The target is a bacterial DNA-binding transcriptional regulator of the ArsR family.

Target sequence: MGSAMGSDVLDLTFAALADPTRRAMLARLASGEATVNELAEPFALSQPAISKHLKVLERAGLISRSRAAQTRPCRLEAARLQEVAQWVAPYRALWEDSFDRLDALLQSTQPATTTSTPTPKGKRHVRKP

Starting nanobody, numbered sequentially along the chain: EVQLVESGGGLVQAGGSLRLSCAASGFTVRNYNMYWYRQAPGKQRVVVASIFLGGITIYSNSVKGRFTISRDNAKNTVYLQMNSLKPEDTAVYYCARDIRSRDGHSQHWGQGTQVTVSS

Predicted structure:
């Protein structure tokens, strides 16, 4: 009997992101892949502590580890972050109306042909006539 | 071109404070992971403070609680506030953009600023 309820991948992803150290690790990996030793350098953590964080990230699909090299460097899996962005996207309408109004306002304040300070044309006090 | 210019180093007595500055040009500091490293005499350069995308800060155990990394996006500058300085903090301090990676770009470094803490 297989479980009808596997782990929700999205739940794993949000749980993995709910830690500032793990978010910083992802930020580090955005600059390029790293071995465990290289990744540990900026975090002031023991390698077992780093490895625990990496297991959480890997289970969530946020990183992968190469099997082709002895050092098994970690790399960022941006596709999983894209899925998070897609989850957020339907909610953007709740605040994008404000951005759309601001953008429309900015467009209306940039006239193509006039200045906001009219130059007195040839002495407006010049009587006609 | 990317440039990083450190300043604010000097001679200070133990227990004192200094604030280092790293003025950046050629890129926006907010968009990069930024680091402070130090190199004590005869030792390898090591990271002591990091500020990552999203603003998360991490410190080495030797400076945690005493040093604070921050950035001022309007001035495009990264700071290291160093309090309760100890003689073992004596080193050349370097500001860096990015960290060396296997497949990434080269790290960018400043020229460094000397901090000397007398007992």
């Amino acid at each position: 009997m297989g479980s009808a309820m596997g782990s929700d991948v999205l739940d794993l992803t949000f749980a993995a992101l709910a830690d500032p150290t793990r978010r910083a690790m992802l930020a580090r990996l955005a600059s390029g892949e790293a071995t465990v030793n290289e990744l540990a350098e900026p975090f002031a953590l023991s390698q077992p502590a780093i490895s625990k964080h990496l297991k959480v990230l890997e289970r969530a699909g946020l990183i992968s580890r190469s099997r082709a090299a002895q050092t098994r460097p970690c790399r960022l899996e941006a596709a999983r972050l894209q899925e998070v962005a897609q989850w957020v996207a339907p909610y953007r309408a709740l605040w994008e109306d404000s951005f759309d109004r601001l953008d429309a306002l900015l467009q209306s304040t940039q006239p193509a042909t006039t200045t906001s300070t009219p130059t007195p044309k040839g002495k407006r006090h010049v009587r006609k006539p | 071109e990317v440039q990083l210019v450190e300043s604010g180093g000097g001679l200070v007595q133990a227990g004192g404070s200094l604030r280092l500055s790293c003025a950046a040009s050629g890129f926006t500091v907010r968009n990069y992971n930024m680091y402070w490293y130090r190199q004590a005499p005869g030792k390898q350069r090591v990271v002591v403070a990091s500020i990552f995308l999203g603003g998360i800060t991490i410190y080495s155990n030797s400076v945690k609680g005493r040093f604070t990394i921050s950035r001022d996006n309007a001035k495009n500058t990264v700071y290291l506030q160093m309090n309760s300085l100890k003689p073992e903090d004596t080193a050349v301090y370097y500001c860096a953009r990015d960290i060396r990676s296997r497949d990434g770009h080269s790290q960018h470094w400043g020229q460094g600023t000397q901090v000397t803490v007398s007992s």

All structures and outcomes here are computed, not measured by experiment.

In the binder, Ser50 of CDR2 grazes the target's Pro42, and Asp98 of CDR3 hydrogen-bonds to the target's Ser31. Are S50L and D98Y together predicted to make it less effective at binding?

Prediction: Yes, far less effective, so the starting design stays. No reliable pose emerges. Losing the hydrogen bond or adding bulk could be responsible, but the two replacements cannot be separated.

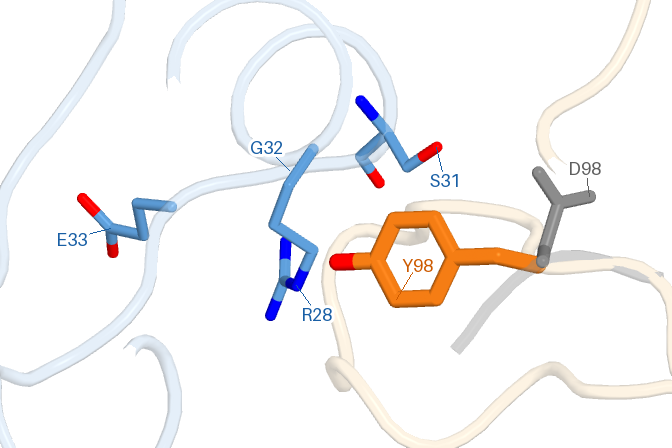
D98Y is laid onto the earlier pose, with the old side chain gray, the new one orange and target residues Arg28, Ser31, Gly32 and Glu33 blue. Each close-up shows one of several predicted models, with close polar atoms joined by dashes; a bond that most other predictions lack is treated as absent in the text.

The binder's Ile99, in CDR3, rests against the target's Arg28 and Pro42. Does I99K hurt predicted binding?

Prediction: Yes, it hurts, and Ile99 stays. The binder's placement becomes uncertain, perhaps because a positive lysine is a poor neighbor for the target's positive Arg28.

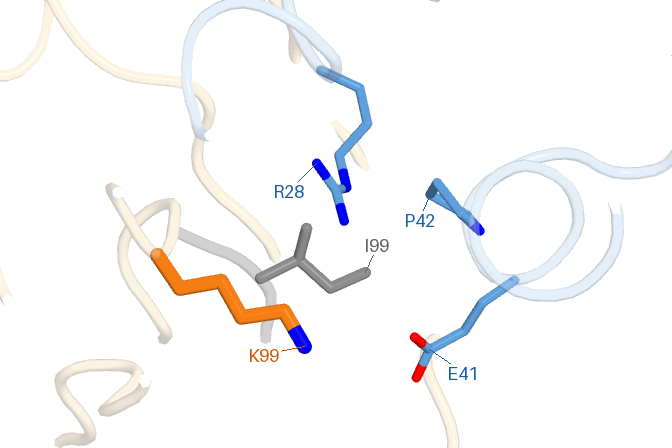
I99K is shown with target residues Arg28, Glu41 and Pro42.

Gly55 in CDR2 has no stable target contact, while Asp103 in CDR3 lies against the target's Glu33. Would G55D with D103Y be expected to mature affinity?

Prediction: Yes, affinity improves, and both replacements enter the best design so far. Tyr103 touches the target's Glu33, Thr35 and Pro73 and hydrogen-bonds to its Thr71. The binder's Ser101 and His105 gain hydrogen bonds to the target backbone at Glu33 and Ser31, respectively. Tyrosine's longer reach may help, but although Asp55 finds no steady partner, neither replacement is tested alone.

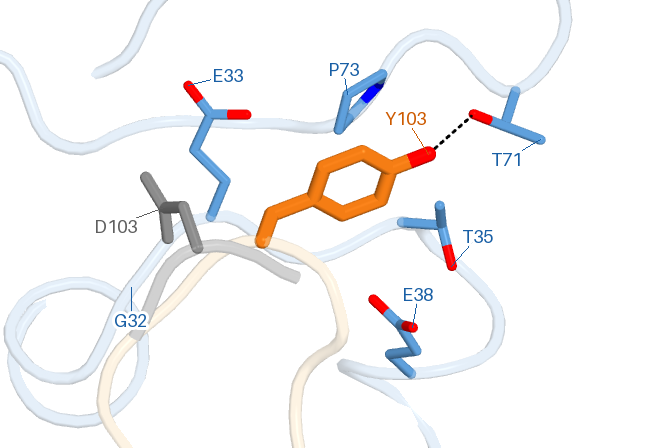
D103Y is shown with target residues Glu33, Thr35, Thr71 and Pro73.

The binder's Ile99 still contacts the target's Arg28 and Pro42. Is the I99V design predicted to gain or lose affinity?

Prediction: It is likely to lose affinity and is set aside. Valine keeps no steady target contact, probably because it is one carbon shorter.

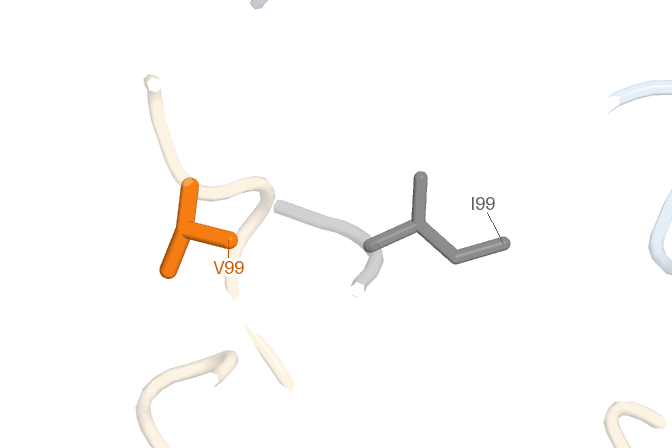
I99V is shown with the old binder laid onto the new pose and no target residue close enough to draw.

The binder's Asp98 hydrogen-bonds to Ser31, at the end of a target helix. Does D98Q make the modelled binding less effective?

Prediction: Yes, much less effective, so Asp98 remains. The complex has no dependable arrangement. Glutamine can also form hydrogen bonds, which suggests that aspartate's shorter length or its charge matters.

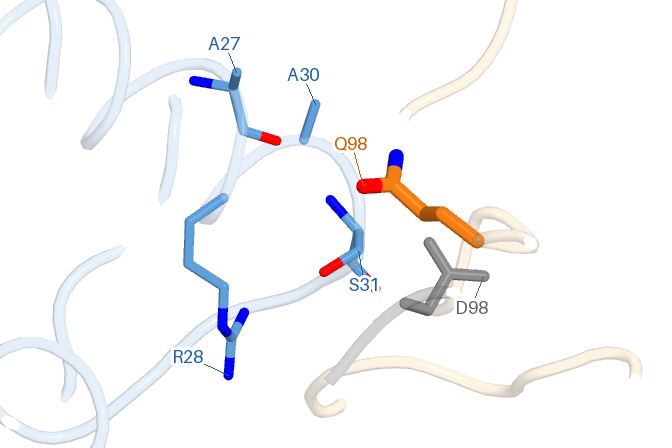
D98Q is shown with target residues Ala27, Arg28, Ala30 and Ser31.

Leu53 in CDR2 sits against the target's Ala27. Is L53V expected to hurt binding?

Prediction: No, binding is essentially unchanged, and the best design so far keeps leucine. Valine only brushes the target's Ala27, so close packing here seems to contribute little.

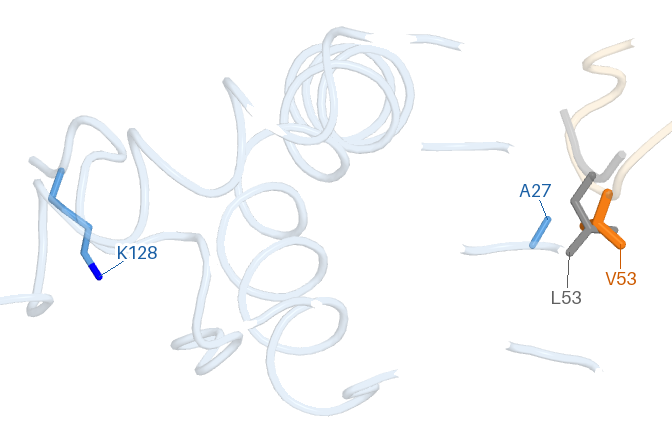
L53V is shown with target residues Ala27 and Lys128.

Ile56 in CDR2 covers Pro20, Arg23 and Ala24 of the target. Would I56Q count as affinity-maturing in the model?

Prediction: No, it erodes affinity sharply and is dropped. No trustworthy pose is found. A polar amide probably suits this largely nonpolar helical patch less well than isoleucine does.

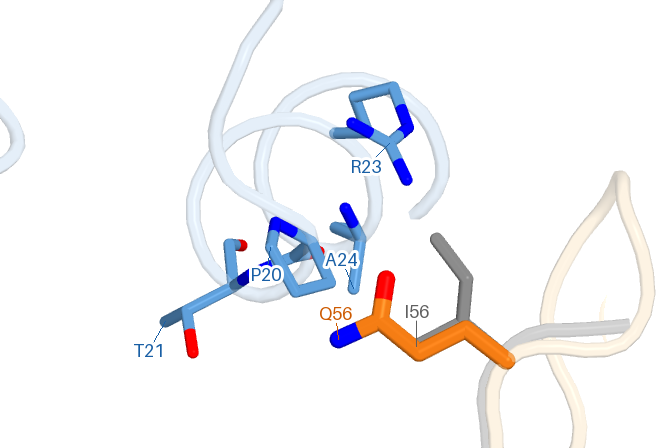
I56Q is laid onto the earlier pose beside target residues Pro20, Thr21, Arg23 and Ala24.

Phe52 in CDR2 nestles among the target's Ala24, Ala27, Arg28, Pro42 and Phe43, and the binder's Ile99 shares the Arg28 and Pro42 contacts. Should F52R with I99L be expected to gain or lose affinity?

Prediction: A large loss is likely, and neither is kept. The binder has no clear placement. Putting a positive charge in a mostly nonpolar site beside the target's Arg28 is a plausible cause, though Leu99 may contribute.

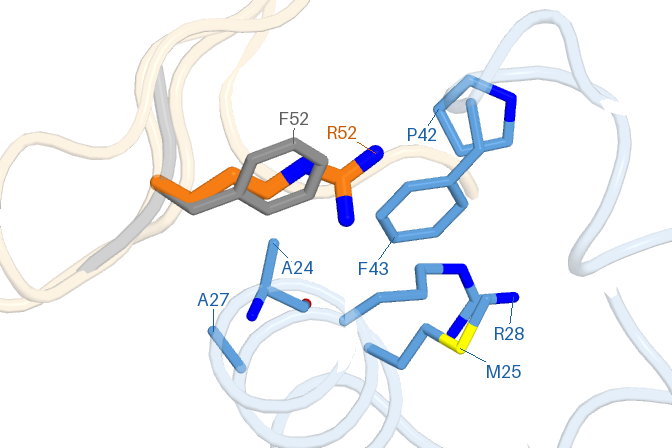
F52R is laid onto the earlier pose among target residues Ala24, Ala27, Arg28, Pro42 and Phe43.

D98T puts a short, neutral side chain where the binder's Asp98 hydrogen-bonds to the target's Ser31. Is this design predicted to bind less effectively?

Prediction: Yes, far less effectively, and aspartate stays. The pose is unresolved. With both glutamine and threonine faring badly, polarity alone appears insufficient here.

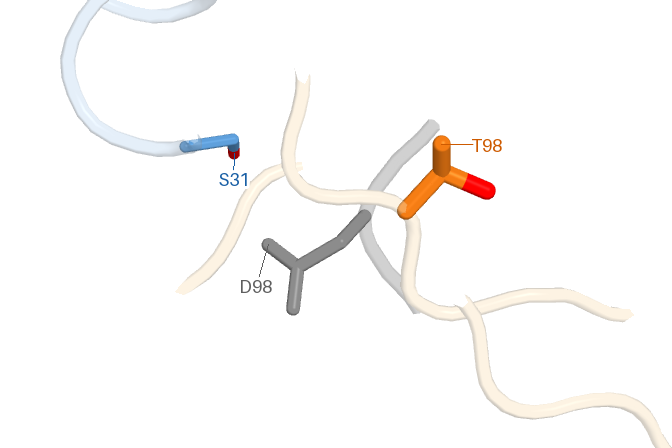
D98T is laid onto the earlier pose beside the target's Ser31.

The binder's Phe52 spans the target helices bearing Ala24 and Phe43, while its Tyr103 meets the target's Glu33, Thr35, Thr71 and Pro73. Do F52P and Y103V hurt computed binding?

Prediction: Yes, severely, and both are discarded. No convincing complex results. Removing two aromatic rings presumably sacrifices packing, and proline may distort CDR2, but each replacement's share is unknown.

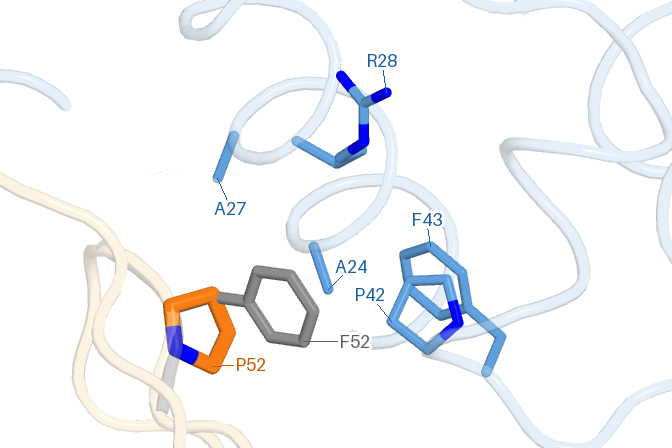
F52P is laid onto the earlier pose among target residues Ala24, Ala27, Arg28, Pro42 and Phe43.

Ser101 in CDR3 hydrogen-bonds to the backbone of the target's Glu33. Would S101T be predicted to mature affinity?

Prediction: Yes, it matures affinity and joins the best design so far. Thr101 has no steady target contact, and the pose shifts. The binder's Arg100 now hydrogen-bonds to the target's Ala30 backbone and touches its Ser31, while the binder's His105 meets the target's Arg28. Ile99 loses both its target contacts, and Tyr103 leaves the target's Glu33. The gain may come from this resettling of CDR3, since threonine's own contacts do not explain it.

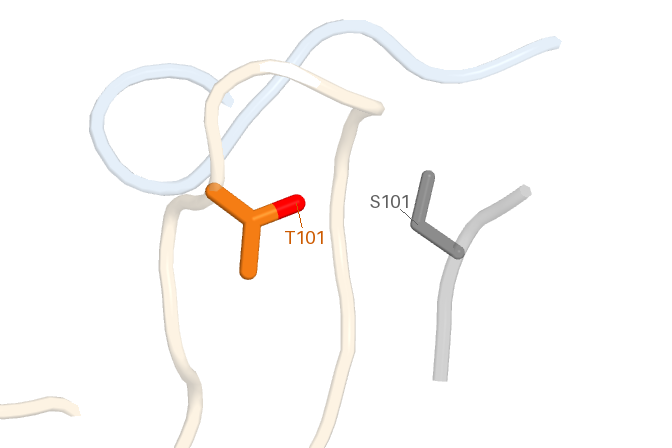
S101T is shown with the old binder laid onto the new pose and no target residue near enough to draw.

In CDR3, Asp98 now rests against the target's Ser31, and His105 against the target's Arg28 and Ser31. Is the design with D98L and H105D predicted to gain or lose affinity?

Prediction: It is likely to lose a great deal and is not kept. Its pose cannot be trusted. Leucine may be too nonpolar here, and aspartate lacks histidine's flat ring for packing; either or both could matter.

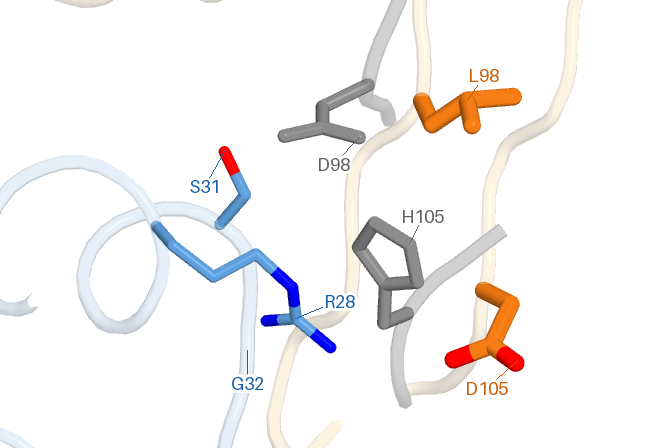
H105D and D98L are laid onto the earlier pose beside target residues Arg28, Ser31 and Gly32.

In CDR2, Phe52 touches the target's Ala24, Ala27, Arg28 and Phe43, and Ile58 also meets that Phe43. Are F52V and I58F expected to render the binder less effective?

Prediction: Yes, far less effective, so neither carries forward. No definite placement is found. A ring added at position 58 apparently cannot make up for one removed at 52, and it may cause crowding.

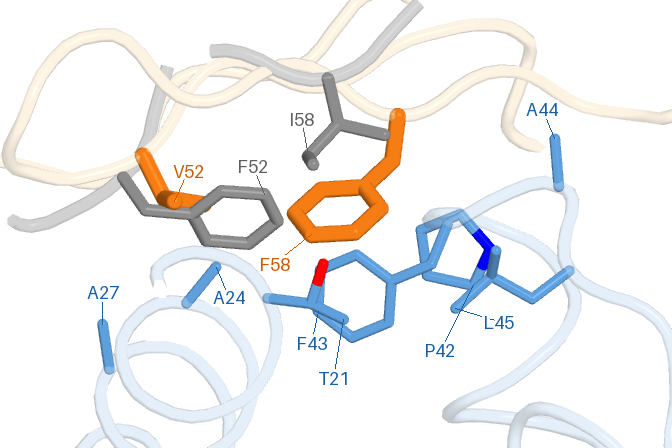
F52V and I58F are shown with target residues Ala24, Ala27, Pro42 and Phe43.

The binder's Ile58 leans on the target's Phe43. Does I58T alone hurt predicted binding?

Prediction: Yes, it hurts greatly and is dropped. The model offers no reliable pose. Threonine's hydroxyl may be costly to bury against the aromatic ring.

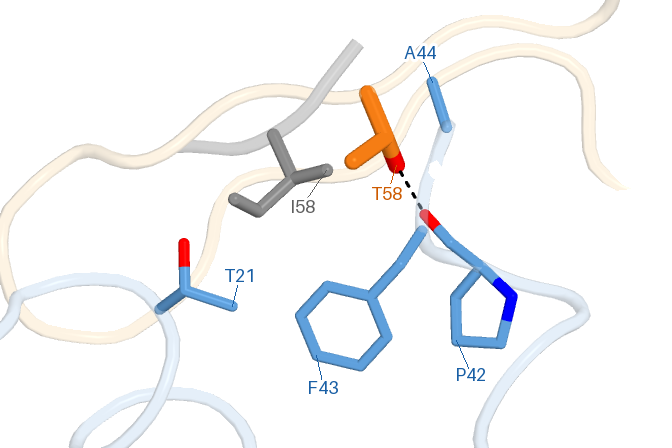
I58T is shown with target residues Thr21, Pro42, Phe43 and Ala44.

Asn33 in CDR1 touches the target's Ala27 and hydrogen-bonds to its backbone. Would N33F be expected to mature affinity?

Prediction: No, it erodes affinity heavily, and Asn33 stays. The arrangement of the complex is uncertain. Phenylalanine's side chain cannot supply that hydrogen bond and may be too large so near the helix.

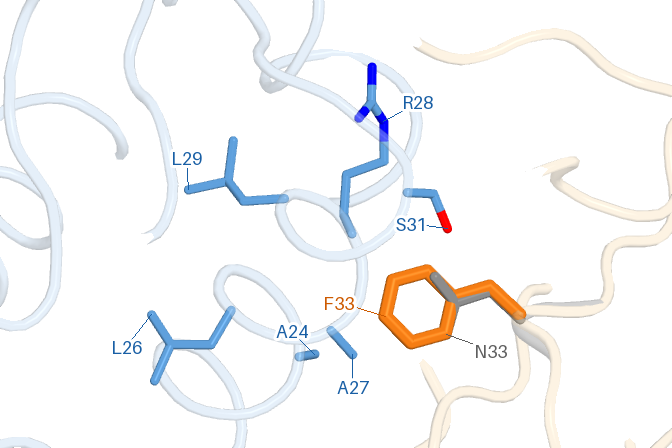
N33F is laid onto the earlier pose beside target residues Ala24, Ala27, Arg28 and Ser31.

I58A trims the binder's Ile58, which contacts the target's Phe43, to a methyl group. Is this design predicted to gain or lose affinity?

Prediction: It is likely to gain affinity and becomes the best design so far. Ala58 still touches the target's Phe43. The binder's Tyr35 now meets the target's Pro42, and the binder's Ser50 hydrogen-bonds to that proline's backbone. Asn33 moves its hydrogen bond to the target's Ala24 backbone, and both it and Phe52 leave the target's Ala27. Alanine may let neighboring residues settle closer while staying nonpolar, unlike threonine.

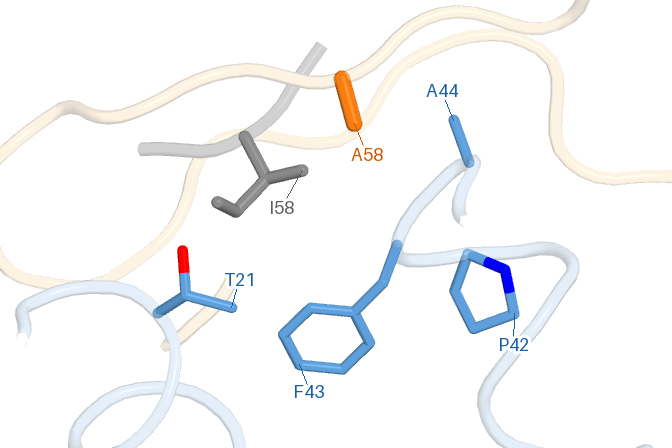
I58A is shown with target residues Thr21, Pro42, Phe43 and Ala44.

The binder's Asn33 now hydrogen-bonds to the target's Ala24 backbone. Does N33I make the modelled binding less effective?

Prediction: Yes, much less effective, and asparagine is retained. No credible pose emerges. Like phenylalanine, isoleucine has no side-chain hydrogen-bond donor, which probably explains the loss.

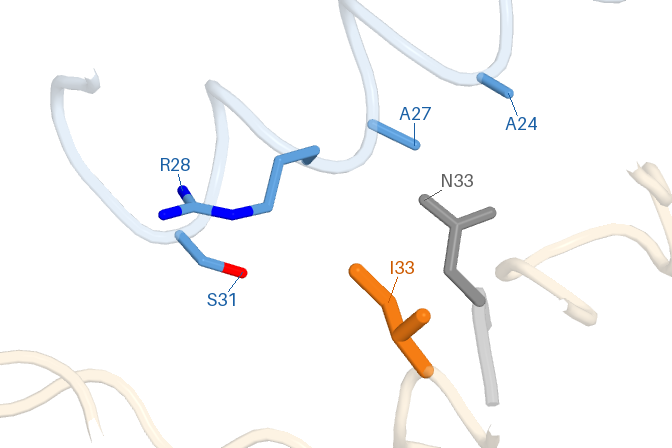
N33I is shown with target residues Ala24, Ala27, Arg28 and Ser31.

The binder's Phe52 lies against the target's Ala24 and Phe43, while Gly104 in CDR3 just skims the target's Ser31. Are F52I and G104R predicted to hurt binding?

Prediction: Yes, badly, and neither is kept. The binder cannot be placed with confidence. Losing the ring, crowding CDR3 with arginine, or both may be responsible.

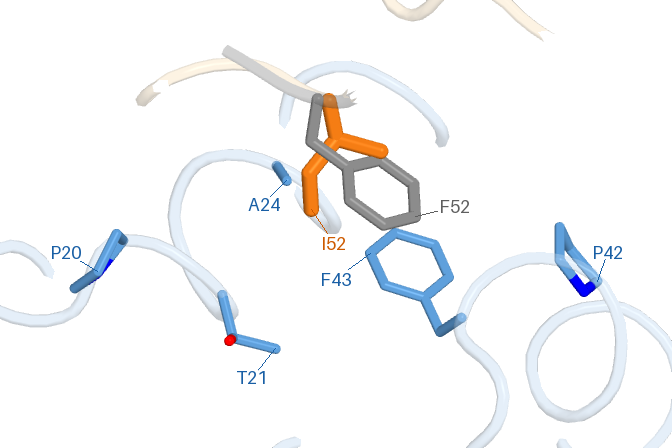
F52I is laid onto the earlier pose among target residues Pro20, Thr21, Ala24, Pro42 and Phe43.

Which design is best overall?

The one carrying G55D, I58A, S101T and D103Y is predicted to bind far better than the starting design, with moderate confidence in its modelled interface.

Final sequence: EVQLVESGGGLVQAGGSLRLSCAASGFTVRNYNMYWYRQAPGKQRVVVASIFLGDITAYSNSVKGRFTISRDNAKNTVYLQMNSLKPEDTAVYYCARDIRTRYGHSQHWGQGTQVTVSS

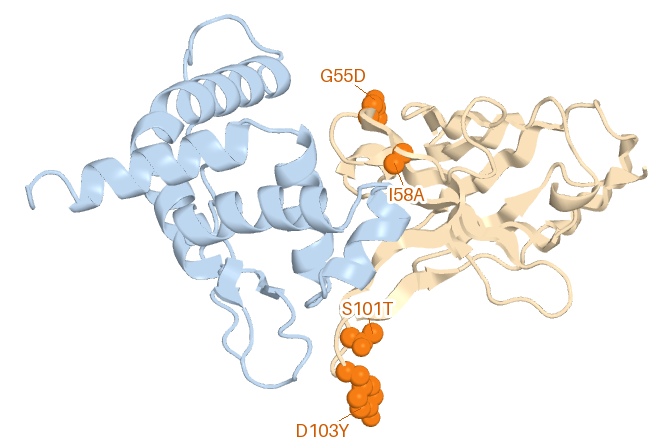
The whole final complex is shown with the target pale blue, the binder pale orange and side chains that differ from the start as orange spheres.

What does this target want from a binder?

The predictions favor nonpolar CDR2 side chains against the target's helices: Phe52 on Ala24 and Phe43, Ile56 on Pro20 and Thr21, and a small Ala58 on Phe43. Position 53 accepts leucine or valine. The binder's Tyr35, Val47 and Ser50 gather around the target's Pro42.

They also favor hydrogen bonds to the target backbone, from Asn33 to Ala24, Ser50 to Pro42, Arg100 to Ala30 and the backbone of His105 to Ser31. His105 additionally hydrogen-bonds to the target's Arg28. Thr101 and the Asp55 and Tyr103 pair are favored too, although none is among the main final contacts.

The predictions argue against polar replacements at binder positions 56 and 58, nonpolar ones at 33, and replacing Asp98. Lysine and valine at 99 fare worse in the earlier poses. Keeping Phe52 looks prudent, though it is only ever replaced alongside another residue.